# Antibody recognition of an actinomycete helix-turn-helix protein

The surface covered by this antibody Fv is a patch of helices and connecting loops, rich in leucine, with exposed backbone groups, a histidine and an arginine offering polar contacts. It belongs to a helix-turn-helix domain-containing protein from Actinomycetes.

Target sequence: MSGFEKVQVGASGSTVSVEEAAHMLGIGRTLAYRLAAAGELPVPVVRIGRKLRIPAAPLRALLGLEPGEA

Starting Fv: VH: QVQLQQSGSELVRPGASVKLSCKASGYTSTGGPTHWVKQRPGQGLEWIGTIFPGSGTAYYDEKFKNKATLTVDTSSSTAFMQLSSLTSEDSAVYFCTRQVYNADDRHNETYWGQGTLVTVSA VL: QAVVTQESALTTSPGETVTLTCRSSTGEVTGGNGANWVQEKPDHFFTGLIGDASYRMPGVPARFSGSLIGHKAALTITGAQTEDESVYFCALDDDDTKVFGGGTKLTVL

The predicted pose of the binder on its target:
Amino acid sequence: MSGFEKVQVGASGSTVSVEEAAHMLGIGRTLAYRLAAAGELPVPVVRIGRKLRIPAAPLRALLGLEPGEA
Amino acid sequence: QVQLQQSGSELVRPGASVKLSCKASGYTSTGGPTHWVKQRPGQGLEWIGTIFPGSGTAYYDEKFKNKATLTVDTSSSTAFMQLSSLTSEDSAVYFCTRQVYNADDRHNETYWGQGTLVTVSA
Amino acid sequence: QAVVTQESALTTSPGETVTLTCRSSTGEVTGGNGANWVQEKPDHFFTGLIGDASYRMPGVPARFSGSLIGHKAALTITGAQTEDESVYFCALDDDDTKVFGGGTKLTVL
């Protein structure tokens, strides 16, 4: 809890799984989880419950996608 | 019509370094990764590493992390690979390949450069 | 480290259907391996054909298709043409690396 800022999850698709982020980033699942745990992904990682999630907006911005894309 | 234009061939001596470039053109708006791949004569393809533009974060295969250094200049849409302490084992064709995420199809499109021949000759 | 295995060579004829396969030493090839197929034509001309096991790149002829068959990734050319004579590589995401197969030399006679 401390060290993480709570992220208000908005409408459906405001975060994605590490697996979906890996697919969008073009890297393998195992590498993506290792980088997420180490804080070395090129996008923010947040903890929501027991799961690691990737905020969709920074991921879309990194990839040059329009905001709010599903 | 994404195109990757790589720098010209290199003839270099053992112990030298070389910096290869890979310039993206076409109307891509993605920050997708650039992968670098080695092909030696009569051999298959080896993944060297991957770099993300913007952040400049790079990931390497273990065999190459003391051989290759990946960088990117986002203003020119150019990725670079420096190879250091060259030996005859480094003589190969080196490719950049770039993934562009297609949000409509929800899949990556993959594009290849034409390759750069590096010859290390004593 | 995984070894990715492909047929070293296959021969077909124009109009025939041919299937190339891609196997991993570490287990079944699944969607998580992100199977990619690329074609190498003479003078190191590489063209991406298939991503994510079955996604045909824009502009790739419809005779090329990708699938997961049993424990392998497969590239099928339905109605092979003489211009399809090439070397075909598959690449799999395995652990934290990308691993290429040895390539299949396809001859079309």

Numbering is sequential along each chain, not by an antibody scheme. All structures are predicted, and every binding outcome comes from scoring their interfaces, not from measurement.

Initially, the heavy chain covers target Met24, Leu25, Ile27, Pro42 and the Leu62–Leu65 stretch, while the light chain reaches target Gly28, Leu31 and Arg34. Both meet target His23. Each variant is built on and compared with the template, the best design so far.

## Heavy-chain T57R

Predicted binding is essentially unchanged by T57R. In CDR-H2, threonine only grazes target Glu40, whereas arginine rests against it, though without a salt bridge. Heavy-chain Thr30 meanwhile loses its packing on target Leu63. The template stays.

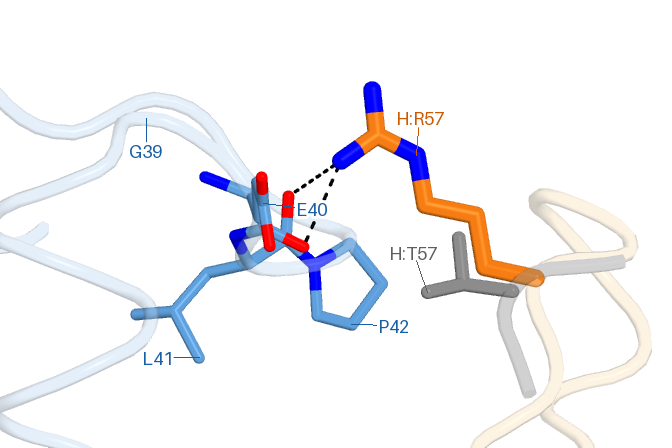
Heavy-chain T57R, with the old side chain gray, the new one orange and target Glu40 and its neighbours blue. These views use one predicted model apiece and draw its polar contacts as dashes; the description keeps to bonds found in a majority of the models.

## Heavy-chain T30S and A103V, light-chain D96M

This variant is inferior by the score. Light-chain Met96 keeps neither aspartate's salt bridge to target Arg34 nor its contact with target Leu31. Heavy-chain Val103 lets go of target Leu65, and heavy-chain Ser30 scarcely reaches target Leu63. Any of these losses could matter.

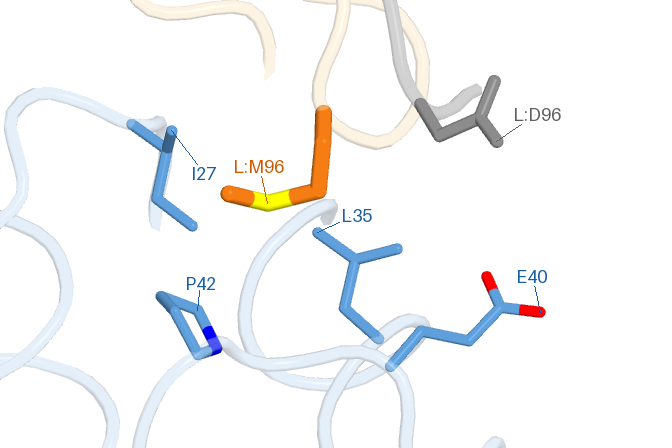
Light-chain D96M, with the old binder laid onto the new pose and target Ile27, Leu35, Glu40 and Pro42 drawn.

## Heavy-chain F52L

F52L is predicted to strengthen binding and enters the template. The CDR-H2 phenylalanine spans target Leu25, Ile27 and Pro42; leucine retains only Pro42. Heavy-chain Pro33 gains contact with target Gly26, while heavy-chain Thr30 leaves target Leu63. The smaller hydrophobic side chain may let neighbouring loops settle better, although the contacts alone do not explain the gain.

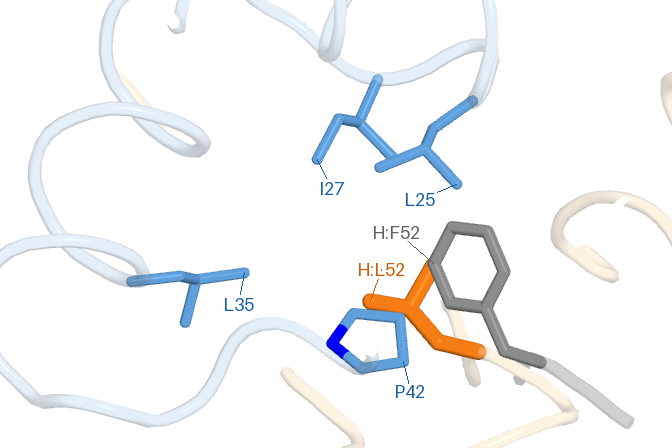
Heavy-chain F52L with target Leu25, Ile27, Leu35 and Pro42.

## Heavy-chain Y27F and N108Q, light-chain D52V and D95E

Predicted binding is sharply reduced. In the template, heavy-chain Asn108 hydrogen-bonds to the backbone of target His23, light-chain Asp52 brushes that histidine, and light-chain Asp95 lies against target Thr30. Heavy-chain Tyr27 has no consistent contact. The variant cannot be placed reliably, so the cause remains open.

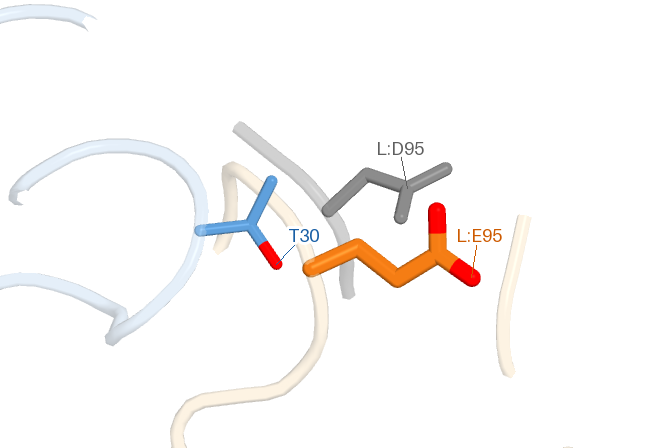
Light-chain D95E with target Thr30.

## Heavy-chain G31A, G54D and Y59W

This combination comes out far behind in the prediction. The template's heavy-chain Gly31 forms a backbone hydrogen bond with target Leu62, which heavy-chain Gly54 also skims, and heavy-chain Tyr59 leans on target Leu31. All three substitutions add bulk, so crowding is plausible, but no dependable complex emerges to show it.

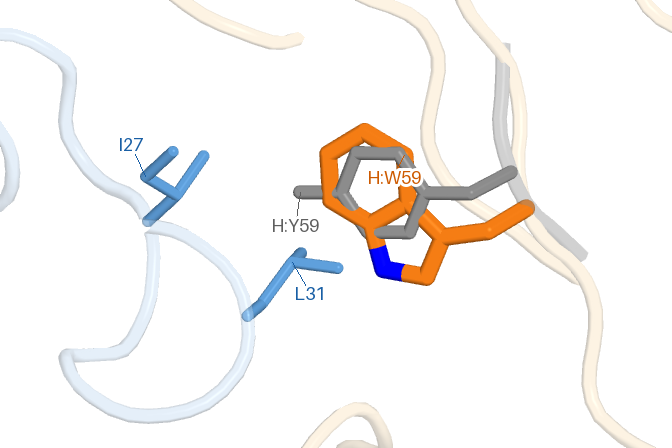
Heavy-chain Y59W with target Ile27 and Leu31.

## Heavy-chain G54R

Alone, G54R is predicted to diminish binding. Arginine packs against target Leu62, which glycine hardly reaches. The added contact presumably fails to repay some other cost, such as placing a charge beside leucine or losing glycine's backbone freedom in CDR-H2.

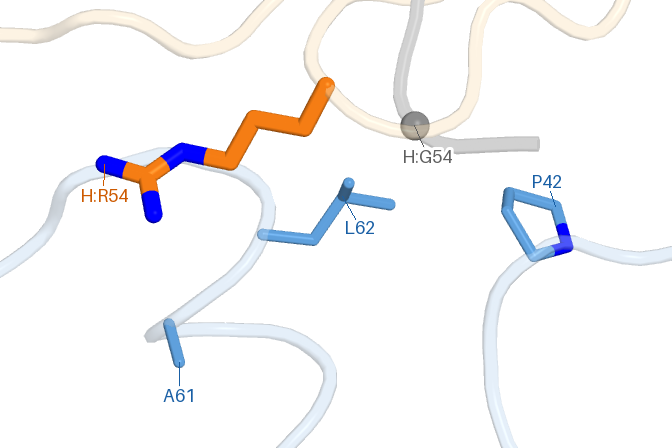
Heavy-chain G54R with target Pro42, Ala61 and Leu62.

## Heavy-chain P33L

P33L is inferior to the template by the score. The CDR-H1 proline sits on target Leu25 and Gly26, and leucine extends that footprint to target Ile27. A larger side chain may fit poorly so close to the target's backbone, even though it touches more.

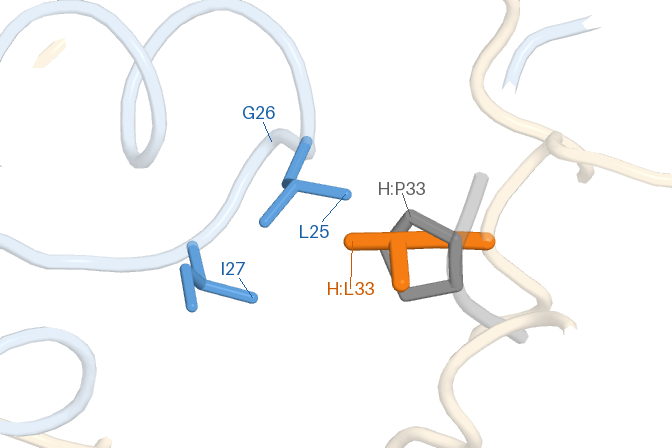
Heavy-chain P33L with target Leu25, Gly26 and Ile27.

## Heavy-chain R106G, H107N and N108T

Together these substitutions are predicted to weaken binding greatly. All three original CDR-H3 residues face target His23: heavy-chain Arg106 and His107 touch it lightly, and heavy-chain Asn108 hydrogen-bonds to its backbone. The new glycine might loosen the loop, but the modelled complex is too uncertain to assign blame.

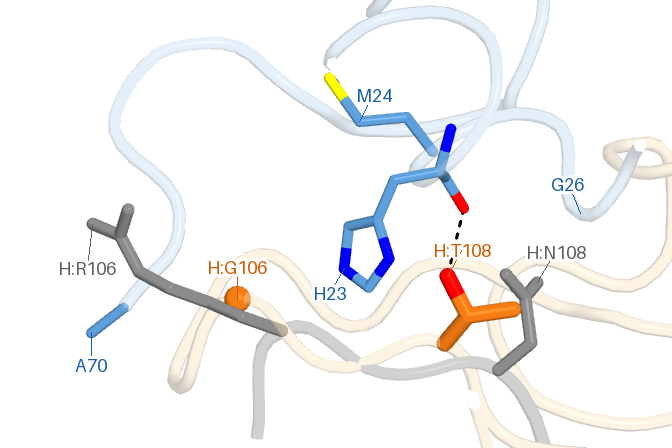
Heavy-chain N108T and R106G with target His23, Met24, Gly26 and Ala70.

## Heavy-chain G54R, A103S and N108T

The variant is far inferior by the score. It combines G54R, already unfavourable alone, with changes to heavy-chain Ala103, which rests on target Leu65, and heavy-chain Asn108, the partner of target His23. Without a trustworthy placement, their contributions cannot be separated.

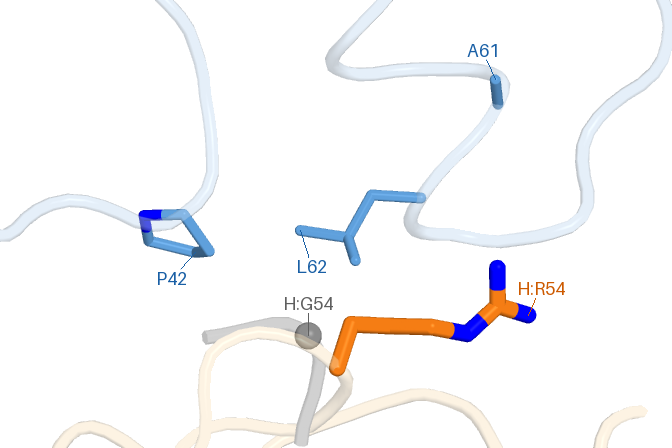
Heavy-chain G54R, with the variant laid onto the earlier design's pose and target Pro42, Ala61 and Leu62 drawn.

## Heavy-chain Y27W, G54N and Y59K

Predicted binding is reduced. Heavy-chain Lys59 keeps tyrosine's contact with target Leu31 but brings a positive charge near target Arg34, a likely repulsion. Heavy-chain Asn54 merely grazes target Pro42 and Leu62, and heavy-chain Trp27 finds no steady partner. New packing elsewhere, on target Leu63 and Glu40, apparently does not compensate.

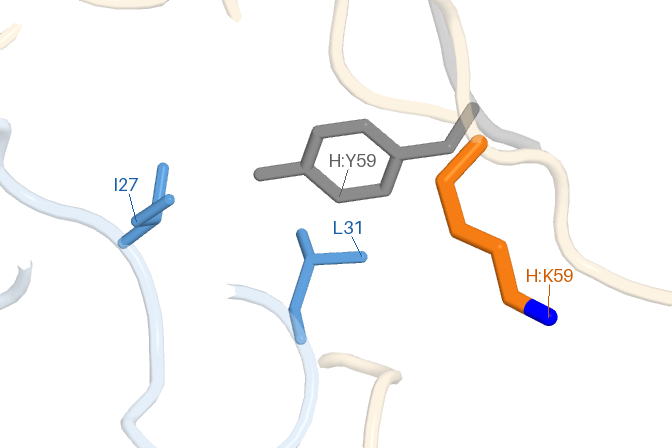
Heavy-chain Y59K with target Ile27 and Leu31.

## Heavy-chain T30F, light-chain D95N and D96E

This variant comes out about level in the prediction and is not kept. Light-chain Glu96 preserves the salt bridge to target Arg34 and broadens its packing to span target Thr30, Leu31 and Arg34. However, light-chain Asn95 eases away from target Thr30, and heavy-chain Phe30 loses threonine's hydrogen bond to the backbone of target Leu62. Gains and losses may cancel.

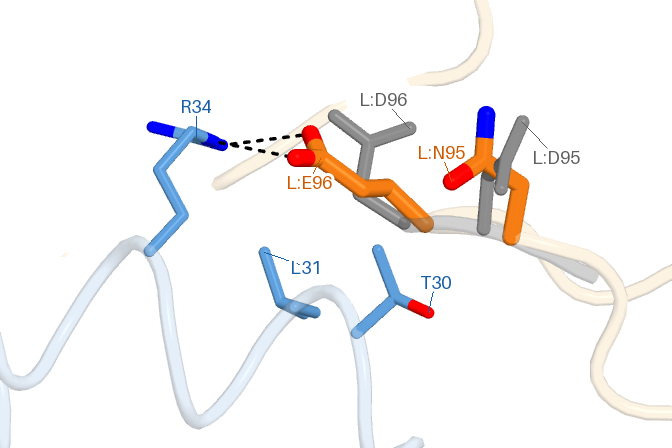
Light-chain D96E and D95N with target Thr30, Leu31 and Arg34.

## Heavy-chain S29T, G32S and Y59F

These substitutions are predicted to diminish binding. Heavy-chain Phe59 still meets target Leu31, but CDR-H1 loosens. Its Thr29 lacks serine's hydrogen bond to the backbone of target Leu63, its Ser32 loses a faint contact with target Leu25, and its Pro33 leaves target Gly26. That withdrawal may explain the result.

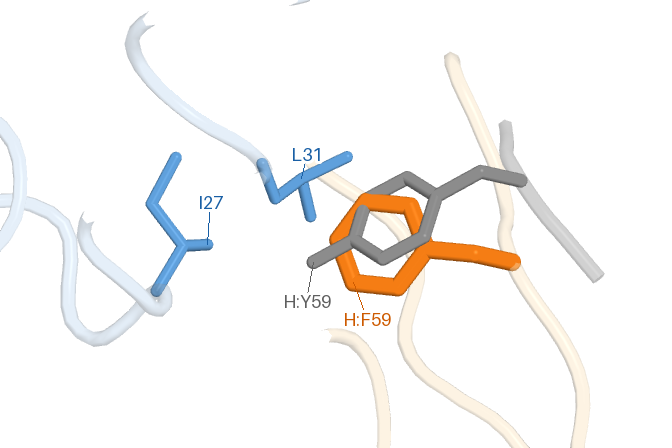
Heavy-chain Y59F with target Ile27 and Leu31.

## Heavy-chain G31S, P33S and R106K, light-chain G31T

Predicted binding is improved, and all four substitutions join the template. Heavy-chain Ser33 trades proline's packing for a hydrogen bond to the backbone of target Leu25. Heavy-chain Ser31 bonds to the backbone of target Leu62, as glycine does, and adds packing on target Leu63. Nearby, heavy-chain Ser29, Leu52 and Pro53 gain contacts with target Gly64, Ile27 and Leu25, respectively.

Heavy-chain Lys106 remains peripheral and light-chain Thr31 makes no stable contact. Because small hydroxyl side chains suit exposed backbone, the serines are the likelier contributors, though neither is tested alone.

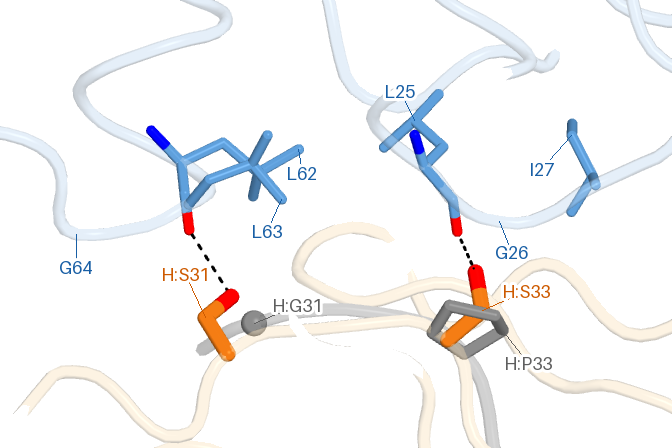
Heavy-chain P33S and G31S with target Leu25–Ile27 and Leu62–Gly64.

## Heavy-chain S29Q, H35I and T50D, light-chain D95T

This variant falls far behind in the prediction, and the Fv adopts a different pose. Heavy-chain Gln29 loses serine's hold on target Leu63 and Gly64. Heavy-chain positions 35 and 50 shift from target Gly26 and Ile27 toward target Arg29, with which the new aspartate forms a salt bridge. Light-chain Thr95 makes a backbone hydrogen bond with target Gly28. These bonds seem a poor exchange for the earlier arrangement.

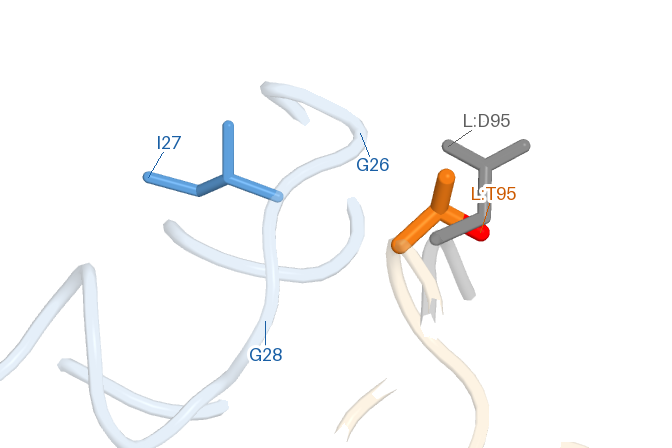
Light-chain D95T with target Gly26–Gly28, the old binder laid onto the new pose.

## Heavy-chain H107N and N108T, light-chain D93W

This variant is superior by the score and becomes the template. In CDR-L3, aspartate packs only on target Gly28, whereas tryptophan's broad ring also covers the hydrophobic target Ile27 and Leu31. Heavy-chain Asn107 turns a glancing contact with target His23 into a hydrogen bond, and heavy-chain Thr108 maintains the bond to that residue's backbone.

These gains appear to outweigh the loss of heavy-chain Ala103's contact with target Leu65 and light-chain Asp52's hydrogen bond to target His23. Both heavy-chain substitutions fare badly alongside R106G on the earlier template, so a combination's result need not apply to each member.

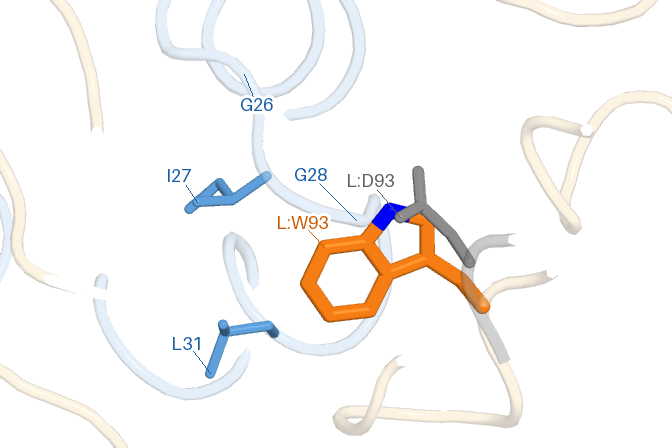
Light-chain D93W with target Gly26, Ile27, Gly28 and Leu31.

## Heavy-chain G32M and S55Y, light-chain D52T and D96Y

This set is predicted to weaken binding. Light-chain Tyr96 lies across target Thr30, Leu31 and Arg34 but forfeits the salt bridge. Heavy-chain Met32 loses glycine's light contacts, and neighbouring heavy-chain Ser29 and Ser33 lose hydrogen bonds to the target's backbone. Those losses probably outweigh the gains, including a bond from heavy-chain Tyr55 to the backbone of target Leu41. Light-chain Thr52 stays against target His23.

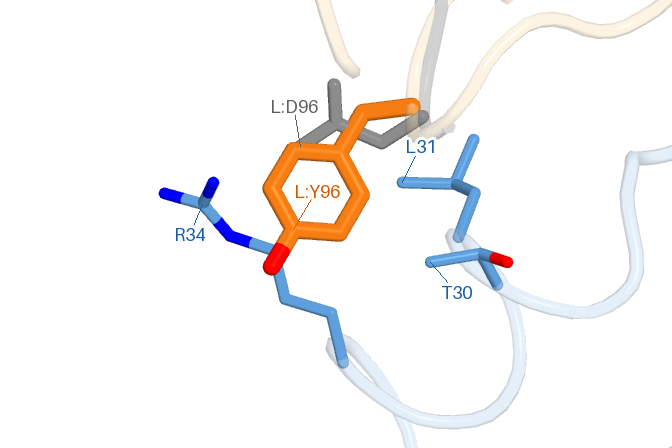
Light-chain D96Y with target Thr30, Leu31 and Arg34.

## The resulting Fv

The best design carries heavy-chain G31S, P33S, F52L, R106K, H107N and N108T with light-chain G31T and D93W. It comes out far ahead of the start in the prediction, with a confidently modelled interface.

Final Fv: VH: QVQLQQSGSELVRPGASVKLSCKASGYTSTSGSTHWVKQRPGQGLEWIGTILPGSGTAYYDEKFKNKATLTVDTSSSTAFMQLSSLTSEDSAVYFCTRQVYNADDKNTETYWGQGTLVTVSA VL: QAVVTQESALTTSPGETVTLTCRSSTGEVTTGNGANWVQEKPDHFFTGLIGDASYRMPGVPARFSGSLIGHKAALTITGAQTEDESVYFCALWDDDTKVFGGGTKLTVL

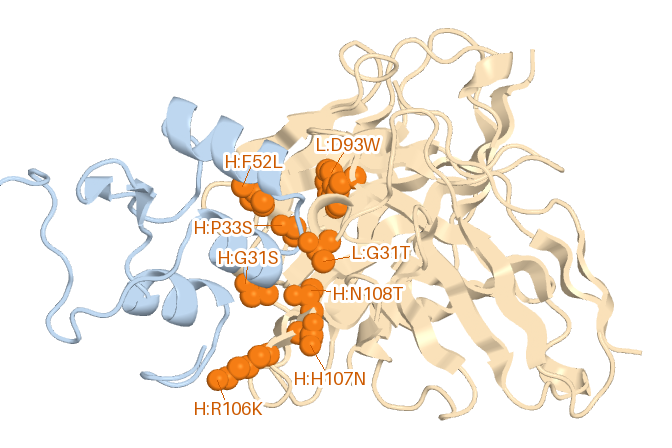
The whole final complex, with the target pale blue, the binder pale orange and side chains that differ from the start as orange spheres.

## What this target wants

The predictions favour small polar side chains facing the target's backbone: serines at heavy-chain 29, 31 and 33 bond to target Leu63, Leu62 and Leu25, respectively. Heavy-chain Asn107 and Thr108 supply hydrogen bonds at target His23.

Hydrophobic cover comes from heavy-chain Leu52, preferred to phenylalanine, on target Ile27 and Pro42; heavy-chain Tyr101 on target Met24 and Leu65; and light-chain Trp93 and heavy-chain Tyr59 around target Leu31. An acidic side chain at light-chain 96 pairs with target Arg34.

The predictions disfavour leucine at heavy-chain 33 and arginine at heavy-chain 54, although each adds contact. Less directly, combined substitutions argue against replacing heavy-chain Gly32 or Tyr59, removing the charge at light-chain 96, or placing a positive charge near target Arg34.